Client: The target is a GNAT family N-acetyltransferase from Bacillaceae, and the binder is an antibody Fv.

Target sequence: MKFIFLDFDVIKGEEIDLHLMKTVPGNKDKNWVPAYHFNISLSGLSKPIGKIDIRIGYNENLYYGGHIGYSVNEQYRGNHYAAKAVWLLRKVAHAHEMEKLFITCNPDNIASRKTCEYVGANLLEIVDVPKENEMYQRGEKEKCIYEWVCT

Starting design: VH: EVQLVQSGAEVKKPGASVKVSCKASGYTFYKHWVHWVRQAPGQGLEWIGGIVAFDGKPKYRQKFQGRVTMTADTSTSTVYMELSSLRSEDTAVYYCARPRPFSPYATGPYDGEVWGQGTLVTVSS VL: DVQVTQSPSSLSASVGDRVTITCRSSQSVPVFFGSSLLSWYLHKPGKAPQLLIYEASKRASGVPDRFSGSGSGTDFTLTISSLQPEDFATYYCMQLSGPVLTFGQGTKVEIK

This is the structural model for those sequences.
């Protein structure tokens, strides 16, 4: 079945908005799933204060890499903006009938662990990354695997 | 060898508390969930809750919320389960267990599920 | 809350019999990479529970091949193809949802 991107344009929140910047189609040969990439901005403003992406579908790479990636520029941290951005992605997840997502992080990434906790994700396990995985080669030897029920 | 060794049997009065220990060995303690499951006489298996020492944040079955406390001590590789306001229906054998990892790469003999030997808790007046 | 119900609650059987136990969940059992997170356990008095089947149909290490599991969605089955003397026990299914474990009420298999 062919995947079809939906037009989210801007997802408005109370303190932040998500602005759709690009869509990345899947690639069966590279085992890539489709993804939406957003900029995070303060509500009513266009200046990006961070970015967030959501990957649509399920495969082994997503168990370790997660469905959602995000970063918030340092001067805007401490306001829970990453967690609020993750929460806004429920609209995208629901539209693609995804009720449970993985969010992963390195165990020493305290900010990301708190983001997962803020949105109510559950820690499933802490896993060793296989040595042959490219994440291991980049120095990511362990991952916290969180499961987020986003309904 | 992966082992979970529990503390000995306890006899308690209604209204008291009990604290059962579960000492782990043979694996990396802090990264693995430990769950508590009980069986009362004539009853089935019942999940109480679980904890992973990494974050120290237990998950409890709603039925036990408010009466159960689970803690983990990484320095001794030990999980504790404390149940308060004991009633006669809390008489049961209490087990700790380490589940199988979710990872598809868990293929070794020590990646299996491990259970403690059980701890009988008797609540009688 | 998820409810998991087994049938029958008890049965009497002889060595060599084929035994079938069913497990029904009130909601579709969570799926992990195409496999339902439904397990089967054997439990005898005085012993810790023993994992027999995980992910609906996968036999745990050291479990004899007379034990098999099947099913998907809400309905699952444990089959013992030829009952042995050591198989008289109580059997439980268990659904895993995130960190939450939900056991069925059990099925006692007794000697006839």
């Amino acid at each position: 079945m062919k995947f079809i991107f939906l037009d989210f344009d801007v997802i408005k929140g109370e303190e932040i908005d998500l602005h759709l910047m690009k869509t990345v189609p899947g690639n069966k040969d590279k085992n890539w799933v489709p993804a939406y990439h957003f900029n995070i901005s303060l509500s009513g403003l266009s200046k990006p204060i961070g970015k967030i992406d959501i990957r649509i579908g399920y495969n082994e790479n997503l168990y370790y890499g997660g469905h959602i990636g995000y970063s918030v520029n340092e001067q805007y941290r401490g306001n829970h903006y990453a967690a609020k951005a993750v929460w806004l992605l429920r609209k995208v997840a629901h539209a693609h009938e995804m009720e449970k997502l993985f969010i992963t992080c390195n165990p020493d990434n305290i900010a990301s662990r708190k983001t997962c906790e803020y949105v109510g994700a559950n820690l499933l396990e802490i896993v060793d990354v296989p040595k042959e995985n490219e994440m291991y080669q980049r120095g990511e030897k362990e991952k916290c695997i969180y499961e987020w029920v986003c309904t | 060898e992966v082992q979970l060794v529990q503390s000995g049997a306890e006899v308690k009065k209604p209204g008291a508390s009990v604290k059962v220990s579960c000492k782990a060995s043979g694996y990396t303690f802090y990264k693995h969930w430990v769950h508590w499951v009980r069986q009362a006489p004539g009853q089935g298996l019942e999940w109480i809750g679980g904890i992973v020492a990494f974050d120290g944040k237990p998950k409890y079955r709603q039925k036990f919320q408010g009466r159960v406390t689970m803690t983990a001590d990484t320095s001794t590789s030990t999980v504790y389960m404390e149940l308060s306001s004991l009633r006669s229906e809390d008489t049961a054998v209490y087990y700790c267990a380490r589940p199988r990892p979710f990872s598809p790469y868990a293929t070794g003999p020590y990646d299996g599920e491990v259970w403690g030997q059980g701890t009988l808790v008797t609540v009688s007046s | 809350d998820v409810q998991v119900t087994q049938s029958p609650s008890s049965l009497s059987a002889s060595v060599g019999d084929r035994v079938t136990i069913t497990c029904r969940s009130s909601q579709s059992v969570p799926v992990f990479f195409g496999s339902s997170l439904l397990s089967w356990y054997l439990h005898k008095p005085g012993k810790a529970p023993q994992l027999l089947i995980y992910e609906a149909s996968k036999r745990a290490s050291g479990v004899p091949d007379r034990f098999s599991g099947s099913g998907s969605g809400t309905d699952f089955t444990l089959t013992i193809s030829s009952l042995q003397p050591e198989d008289f026990a109580t059997y439980y299914c268990m659904q895993l949802s995130g960190p939450v474990l939900t056991f069925g009420q059990g099925t006692k298999v007794e000697i006839k």

What is the site like?

Consultant: It centres on a strand, L123 to I126, with accessible backbone and hydrophobic side chains. Nearby are a helix bearing Y63 and Y64, and several glutamates. Binder residues take the prefix H: or L: for the heavy or light chain, and unprefixed residues are the target's. Numbering is sequential along each chain. All the structures and binding changes here come from computation, not experiment.

Client: The first round is H:Y105→N, in CDR-H3. The tyrosine hydrogen-bonds to E60 and rests against E60, Y64 and P130. What happens?

Consultant: Predicted binding is about the same, and the start remains our working design. Asparagine only grazes those residues, but neighbouring H:P104 now meets E60, which may partly compensate.

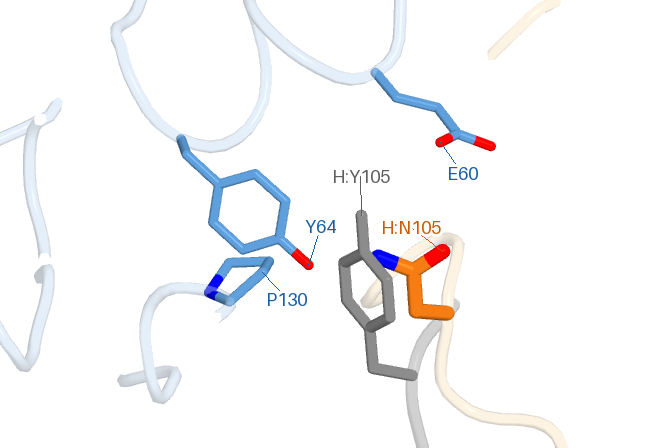
H:Y105→N beside E60, Y64 and P130, with the old side chain gray, the new one orange and target residues blue. Each close-up shows one of several predicted models, with close polar atoms joined by dashes; a bond that most other predictions lack is treated as absent in the text.

Client: What about L:F33→Y? That CDR-L1 phenylalanine lies against N59, E60 and Y63.

Consultant: It ranks lower. The tyrosine cannot be placed reliably, so any explanation is tentative, but its hydroxyl may be hard to accommodate against the helix.

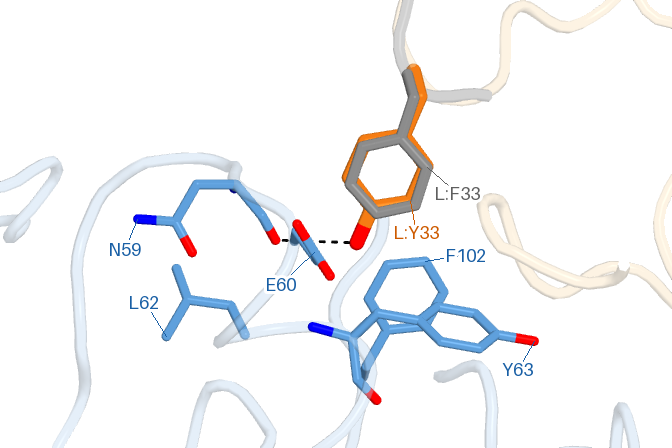
L:F33→Y with target N59, E60 and Y63.

Client: In CDR-H2, H:D55 sits near E117, another negative charge. How does H:D55→W fare?

Consultant: It is predicted to bind far worse, and its pose is uncertain. Any relief from charge repulsion is perhaps outweighed by the difficulty of fitting a bulky indole here.

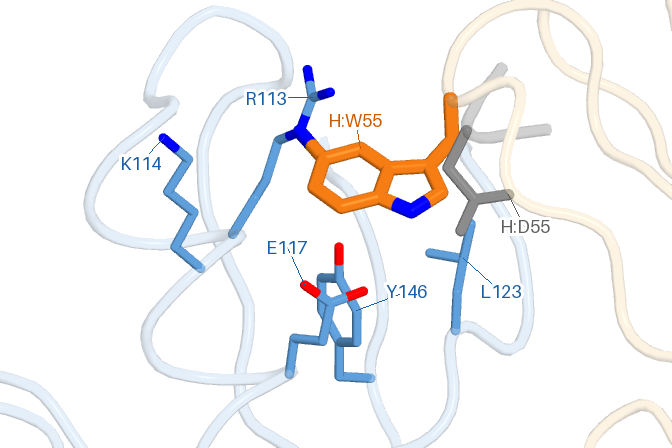
H:D55→W with target R113, E117 and L123.

Client: Next door, H:F54 nestles among P107, R113, I126 and C144. What does H:F54→E do?

Consultant: The modelled interface deteriorates sharply. No dependable pose emerges, but a charged carboxylate is probably a poor replacement for a ring in this largely nonpolar pocket, even with R113 nearby.

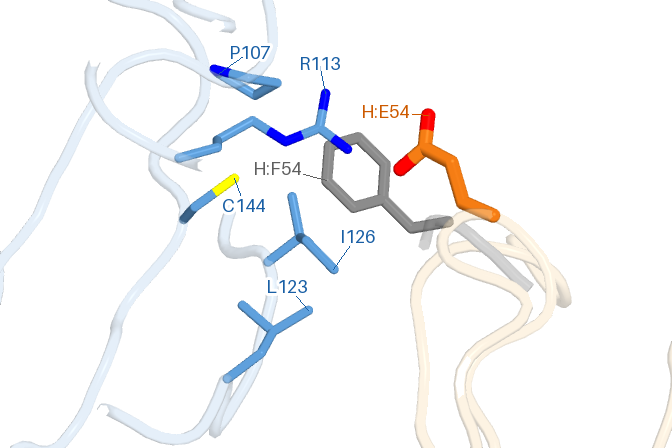
H:F54→E, overlaid on the working design's pose, with target P107, R113, I126 and C144.

Client: H:Y30, in CDR-H1, only brushes E142. What about H:Y30→T?

Consultant: That is a poorer predicted binder, with no trustworthy placement for the threonine. The tyrosine's faint contact doesn't explain the loss.

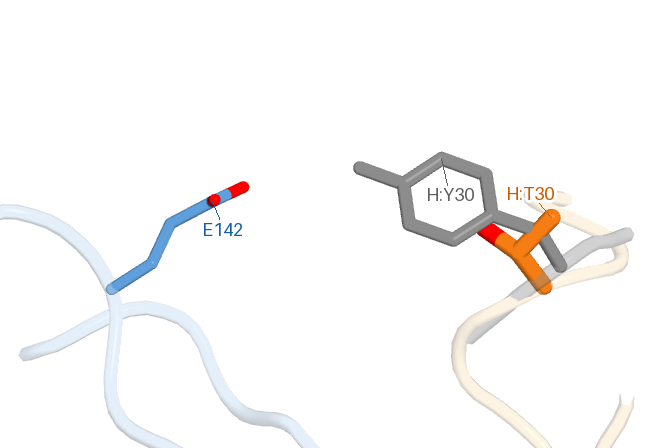
H:Y30→T near target E142.

Client: And H:Y30→H, which keeps an aromatic ring beside E142?

Consultant: It also ranks lower than the working design. Its geometry is unresolved, but apparently not just any ring will do.

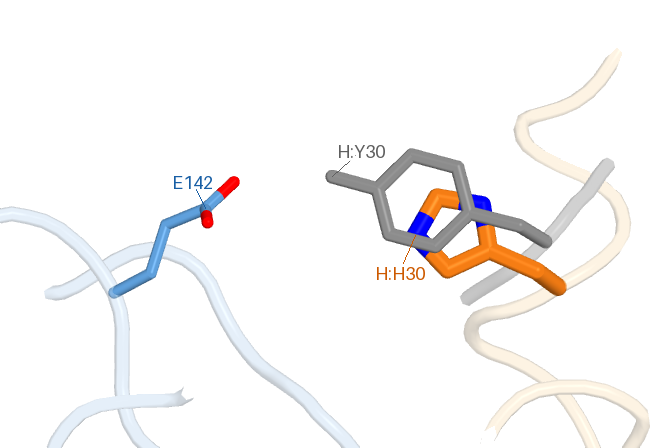
H:Y30→H near target E142.

Client: H:Y30→R puts a positive charge where the tyrosine skims that glutamate. How does it compare?

Consultant: It is predicted to diminish binding, although the arginine forms a salt bridge with E142. Since threonine, histidine and arginine all fall short, tyrosine may help shape the loop. The working design is still the start.

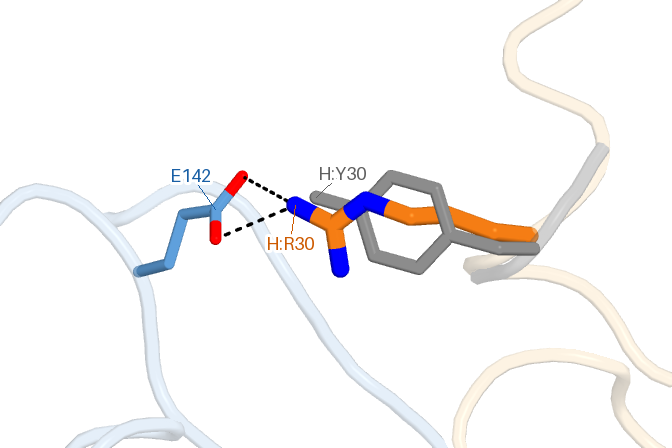
H:Y30→R near target E142.

Client: In CDR-H3, H:F102 leans on L124, and its backbone hydrogen-bonds to E125. What comes of H:F102→R?

Consultant: This substitution is predicted to boost binding and enters the working design. Arginine keeps both interactions and also lies against E125. Its long aliphatic stem can cover leucine, while its charge plausibly suits the acidic surroundings, though no salt bridge appears.

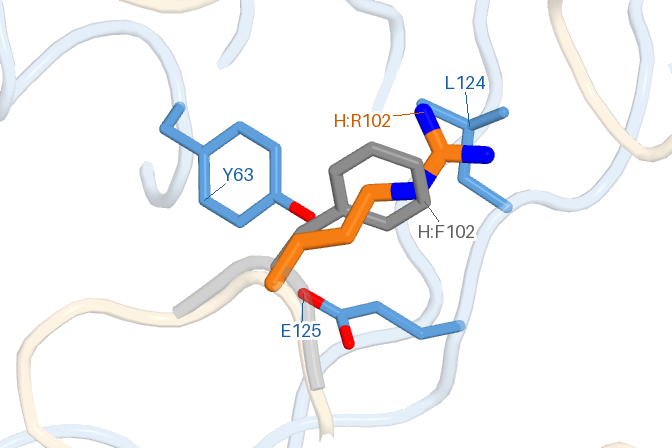
H:F102→R with target Y63, L124 and E125.

Client: L:S97, in CDR-L3, has no consistent contact with the target. What about L:S97→D?

Consultant: The modelled interface improves, so the aspartate is carried forward with H:R102. It forms a salt bridge to K100, which seems to outweigh the cost of approaching the negatively charged E147.

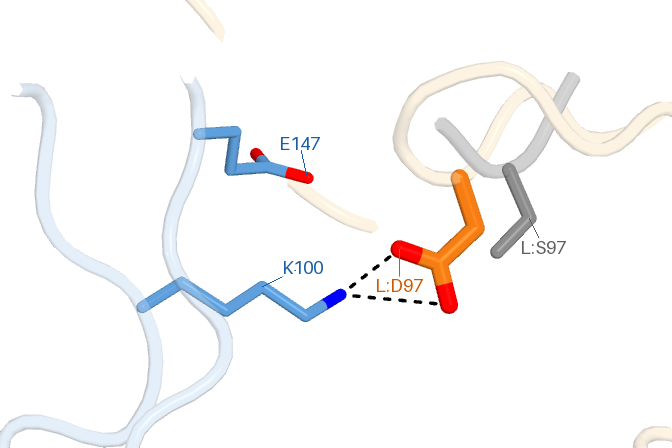
L:S97→D with target K100 and E147.

Client: H:R102 now lies along L124 and E125, with its backbone bonded to the latter. How does H:R102→L do?

Consultant: It is predicted to bind worse. The backbone hydrogen bond survives, but the packing against both residues goes. Leucine probably lacks the reach, as well as the charge, that this position favors.

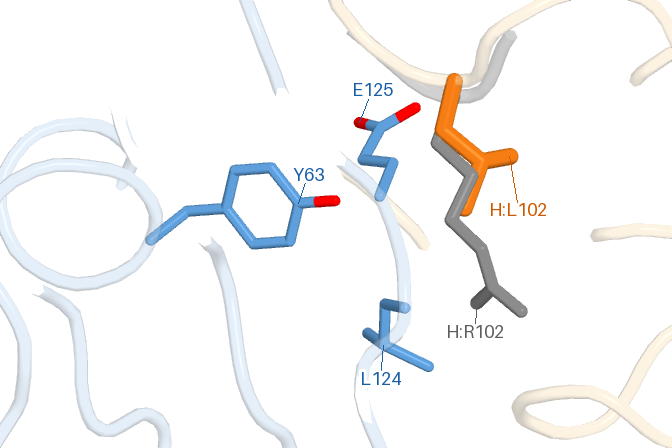
H:R102→L with target Y63, L124 and E125.

Client: L:G98 makes only glancing contact with L124 and E147. What happens with L:G98→S?

Consultant: The variant ranks lower. Serine just brushes L124, and L:D97 is no longer close to E147. Meanwhile H:R102 loses its packing against E125, and H:D55 loses a contact it makes with L123 in the working design. Even a small side chain here may shift how the heavy chain sits.

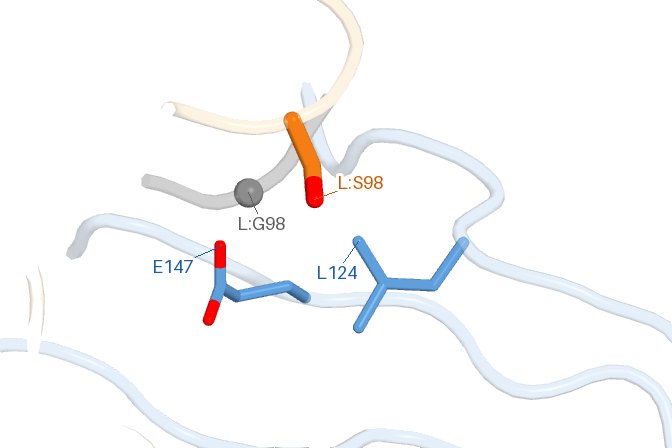
L:G98→S with target L124 and E147.

Client: H:W33, in CDR-H1, hydrogen-bonds to the backbone of L123 and L124. What does H:W33→T do?

Consultant: The ranking is essentially unchanged, and the working design keeps tryptophan. Threonine bonds to the L124 backbone alone. However, H:Y30 now touches I126, while H:K31 gains a backbone-to-backbone hydrogen bond with I126 and packing against E142. The rest of the loop may make up the difference.

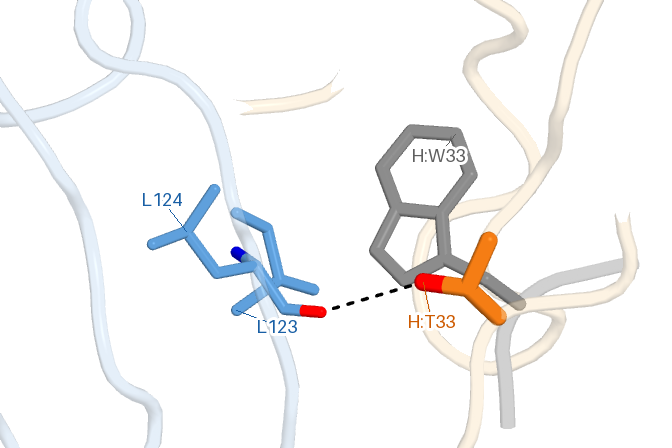
H:W33→T with target L123 and L124.

Client: H:R102→F returns phenylalanine to the arginine's place against L124 and E125, this time with L:D97 present. What is the result?

Consultant: It is a much poorer predicted binder. Phenylalanine keeps the same packing partners and backbone bond, and H:Y105 even gains packing against E60, so the contacts don't account for the drop. With both phenylalanine and leucine trailing arginine, positive charge is a reasonable guess at what matters.

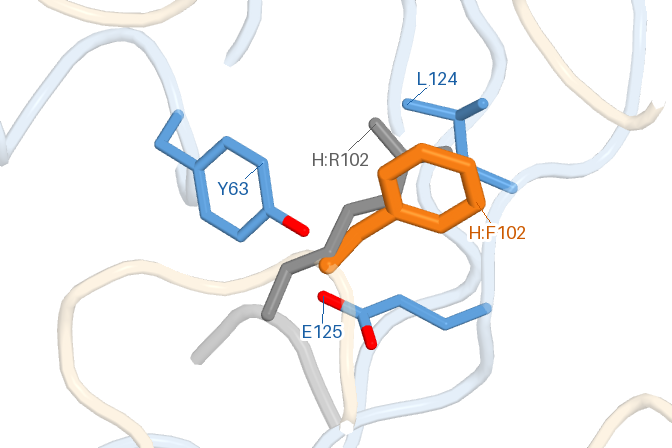
H:R102→F with target Y63, L124 and E125.

Client: L:D97 pairs with K100 but sits near E147. How about the neutral replacement L:D97→Q?

Consultant: The modelled interface deteriorates. Glutamine finds no lasting partner, and the contact between H:D55 and L123 disappears. Neither serine nor glutamine engages K100, which suggests that this position needs the negative charge and polarity alone is insufficient.

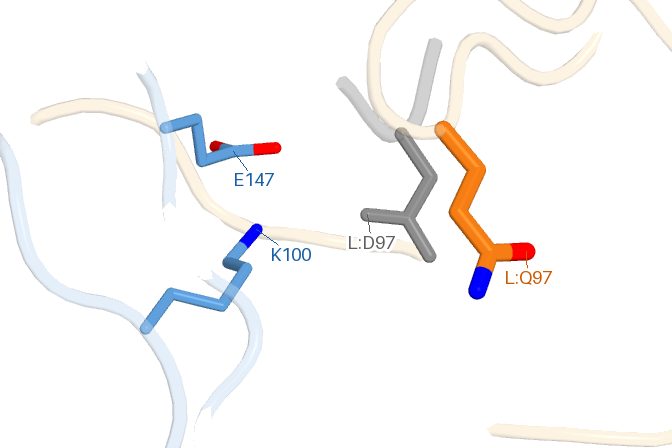
L:D97→Q with target K100 and E147.

Client: What about L:G98→V, putting a hydrophobic group where glycine grazes L124 and E147?

Consultant: It is predicted to diminish binding greatly. Valine does settle against L124, but H:R102 loses both its L124 contact and its backbone bond to E125, and H:W33 loses its bond to L123. Valine seems to crowd the heavy chain away from the strand, a stronger disturbance than serine causes.

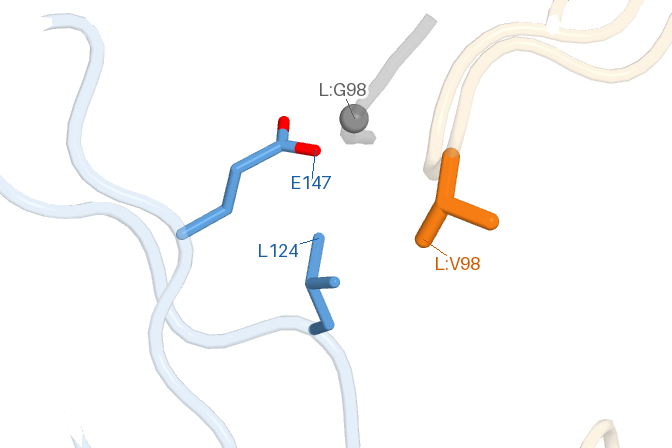
L:G98→V with target L124 and E147.

Client: In the working design, L:F32 of CDR-L1 rests on Y63. How does L:F32→L fare?

Consultant: It ranks higher and joins the working design. Leucine touches both Y63 and the target's F102, as phenylalanine does in the starting design, and H:Y105 regains its packing against E60. The smaller, branched side chain may fit these aromatic residues more comfortably alongside the other substitutions.

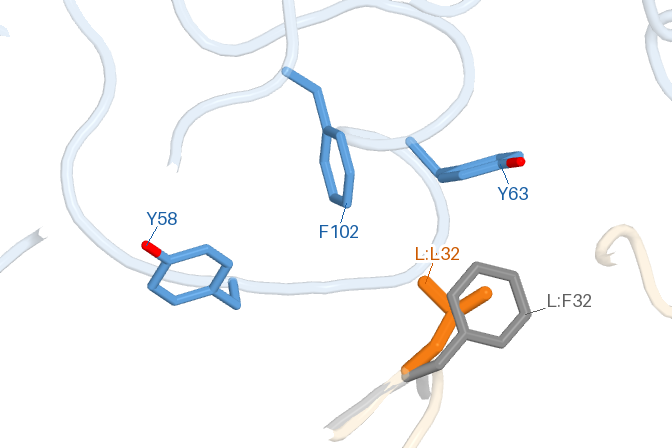
L:F32→L with target Y58, Y63 and F102.

Client: Which design ranks highest overall?

Consultant: The one carrying H:F102→R + L:S97→D + L:F32→L. It is predicted to bind far better than the start, and its interface is modelled with confidence.

Final design: VH: EVQLVQSGAEVKKPGASVKVSCKASGYTFYKHWVHWVRQAPGQGLEWIGGIVAFDGKPKYRQKFQGRVTMTADTSTSTVYMELSSLRSEDTAVYYCARPRPRSPYATGPYDGEVWGQGTLVTVSS VL: DVQVTQSPSSLSASVGDRVTITCRSSQSVPVLFGSSLLSWYLHKPGKAPQLLIYEASKRASGVPDRFSGSGSGTDFTLTISSLQPEDFATYYCMQLDGPVLTFGQGTKVEIK

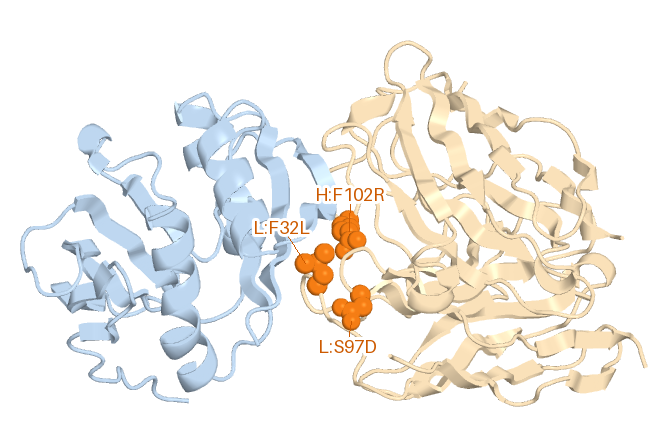
The whole final complex, with the target pale blue, the binder pale orange and the side chains that differ from the start as orange spheres.

Client: So what does this target want from a binder?

Consultant: The predictions favor a heavy chain seated closely along the central strand. H:W33 bonds to the backbone of L123 and L124, the backbones of H:R102 and H:S103 bond to E125, and H:F54 puts a hydrophobic ring in the pocket beside I126. At H:102, long, positive arginine is preferred to phenylalanine or leucine.

Around that core, they favor an acid at L:97 facing K100. H:K31 and H:K57 also pair with opposite charges, E142 and E117, though no round tests them. Against Y63, the preference is for nonpolar side chains: leucine at L:32 and phenylalanine at L:33. H:33 tolerates threonine and H:105 tolerates asparagine, with no predicted gain.

Client: And what should a designer avoid?

Consultant: The predictions argue against adding a side chain at L:G98, an acid at H:54, tryptophan's bulk at H:55 or a hydroxyl on L:F33, and against replacing H:Y30. A new contact has to be judged with the whole interface: arginine at H:30 and valine at L:98 each make one, yet both are predicted to bind worse.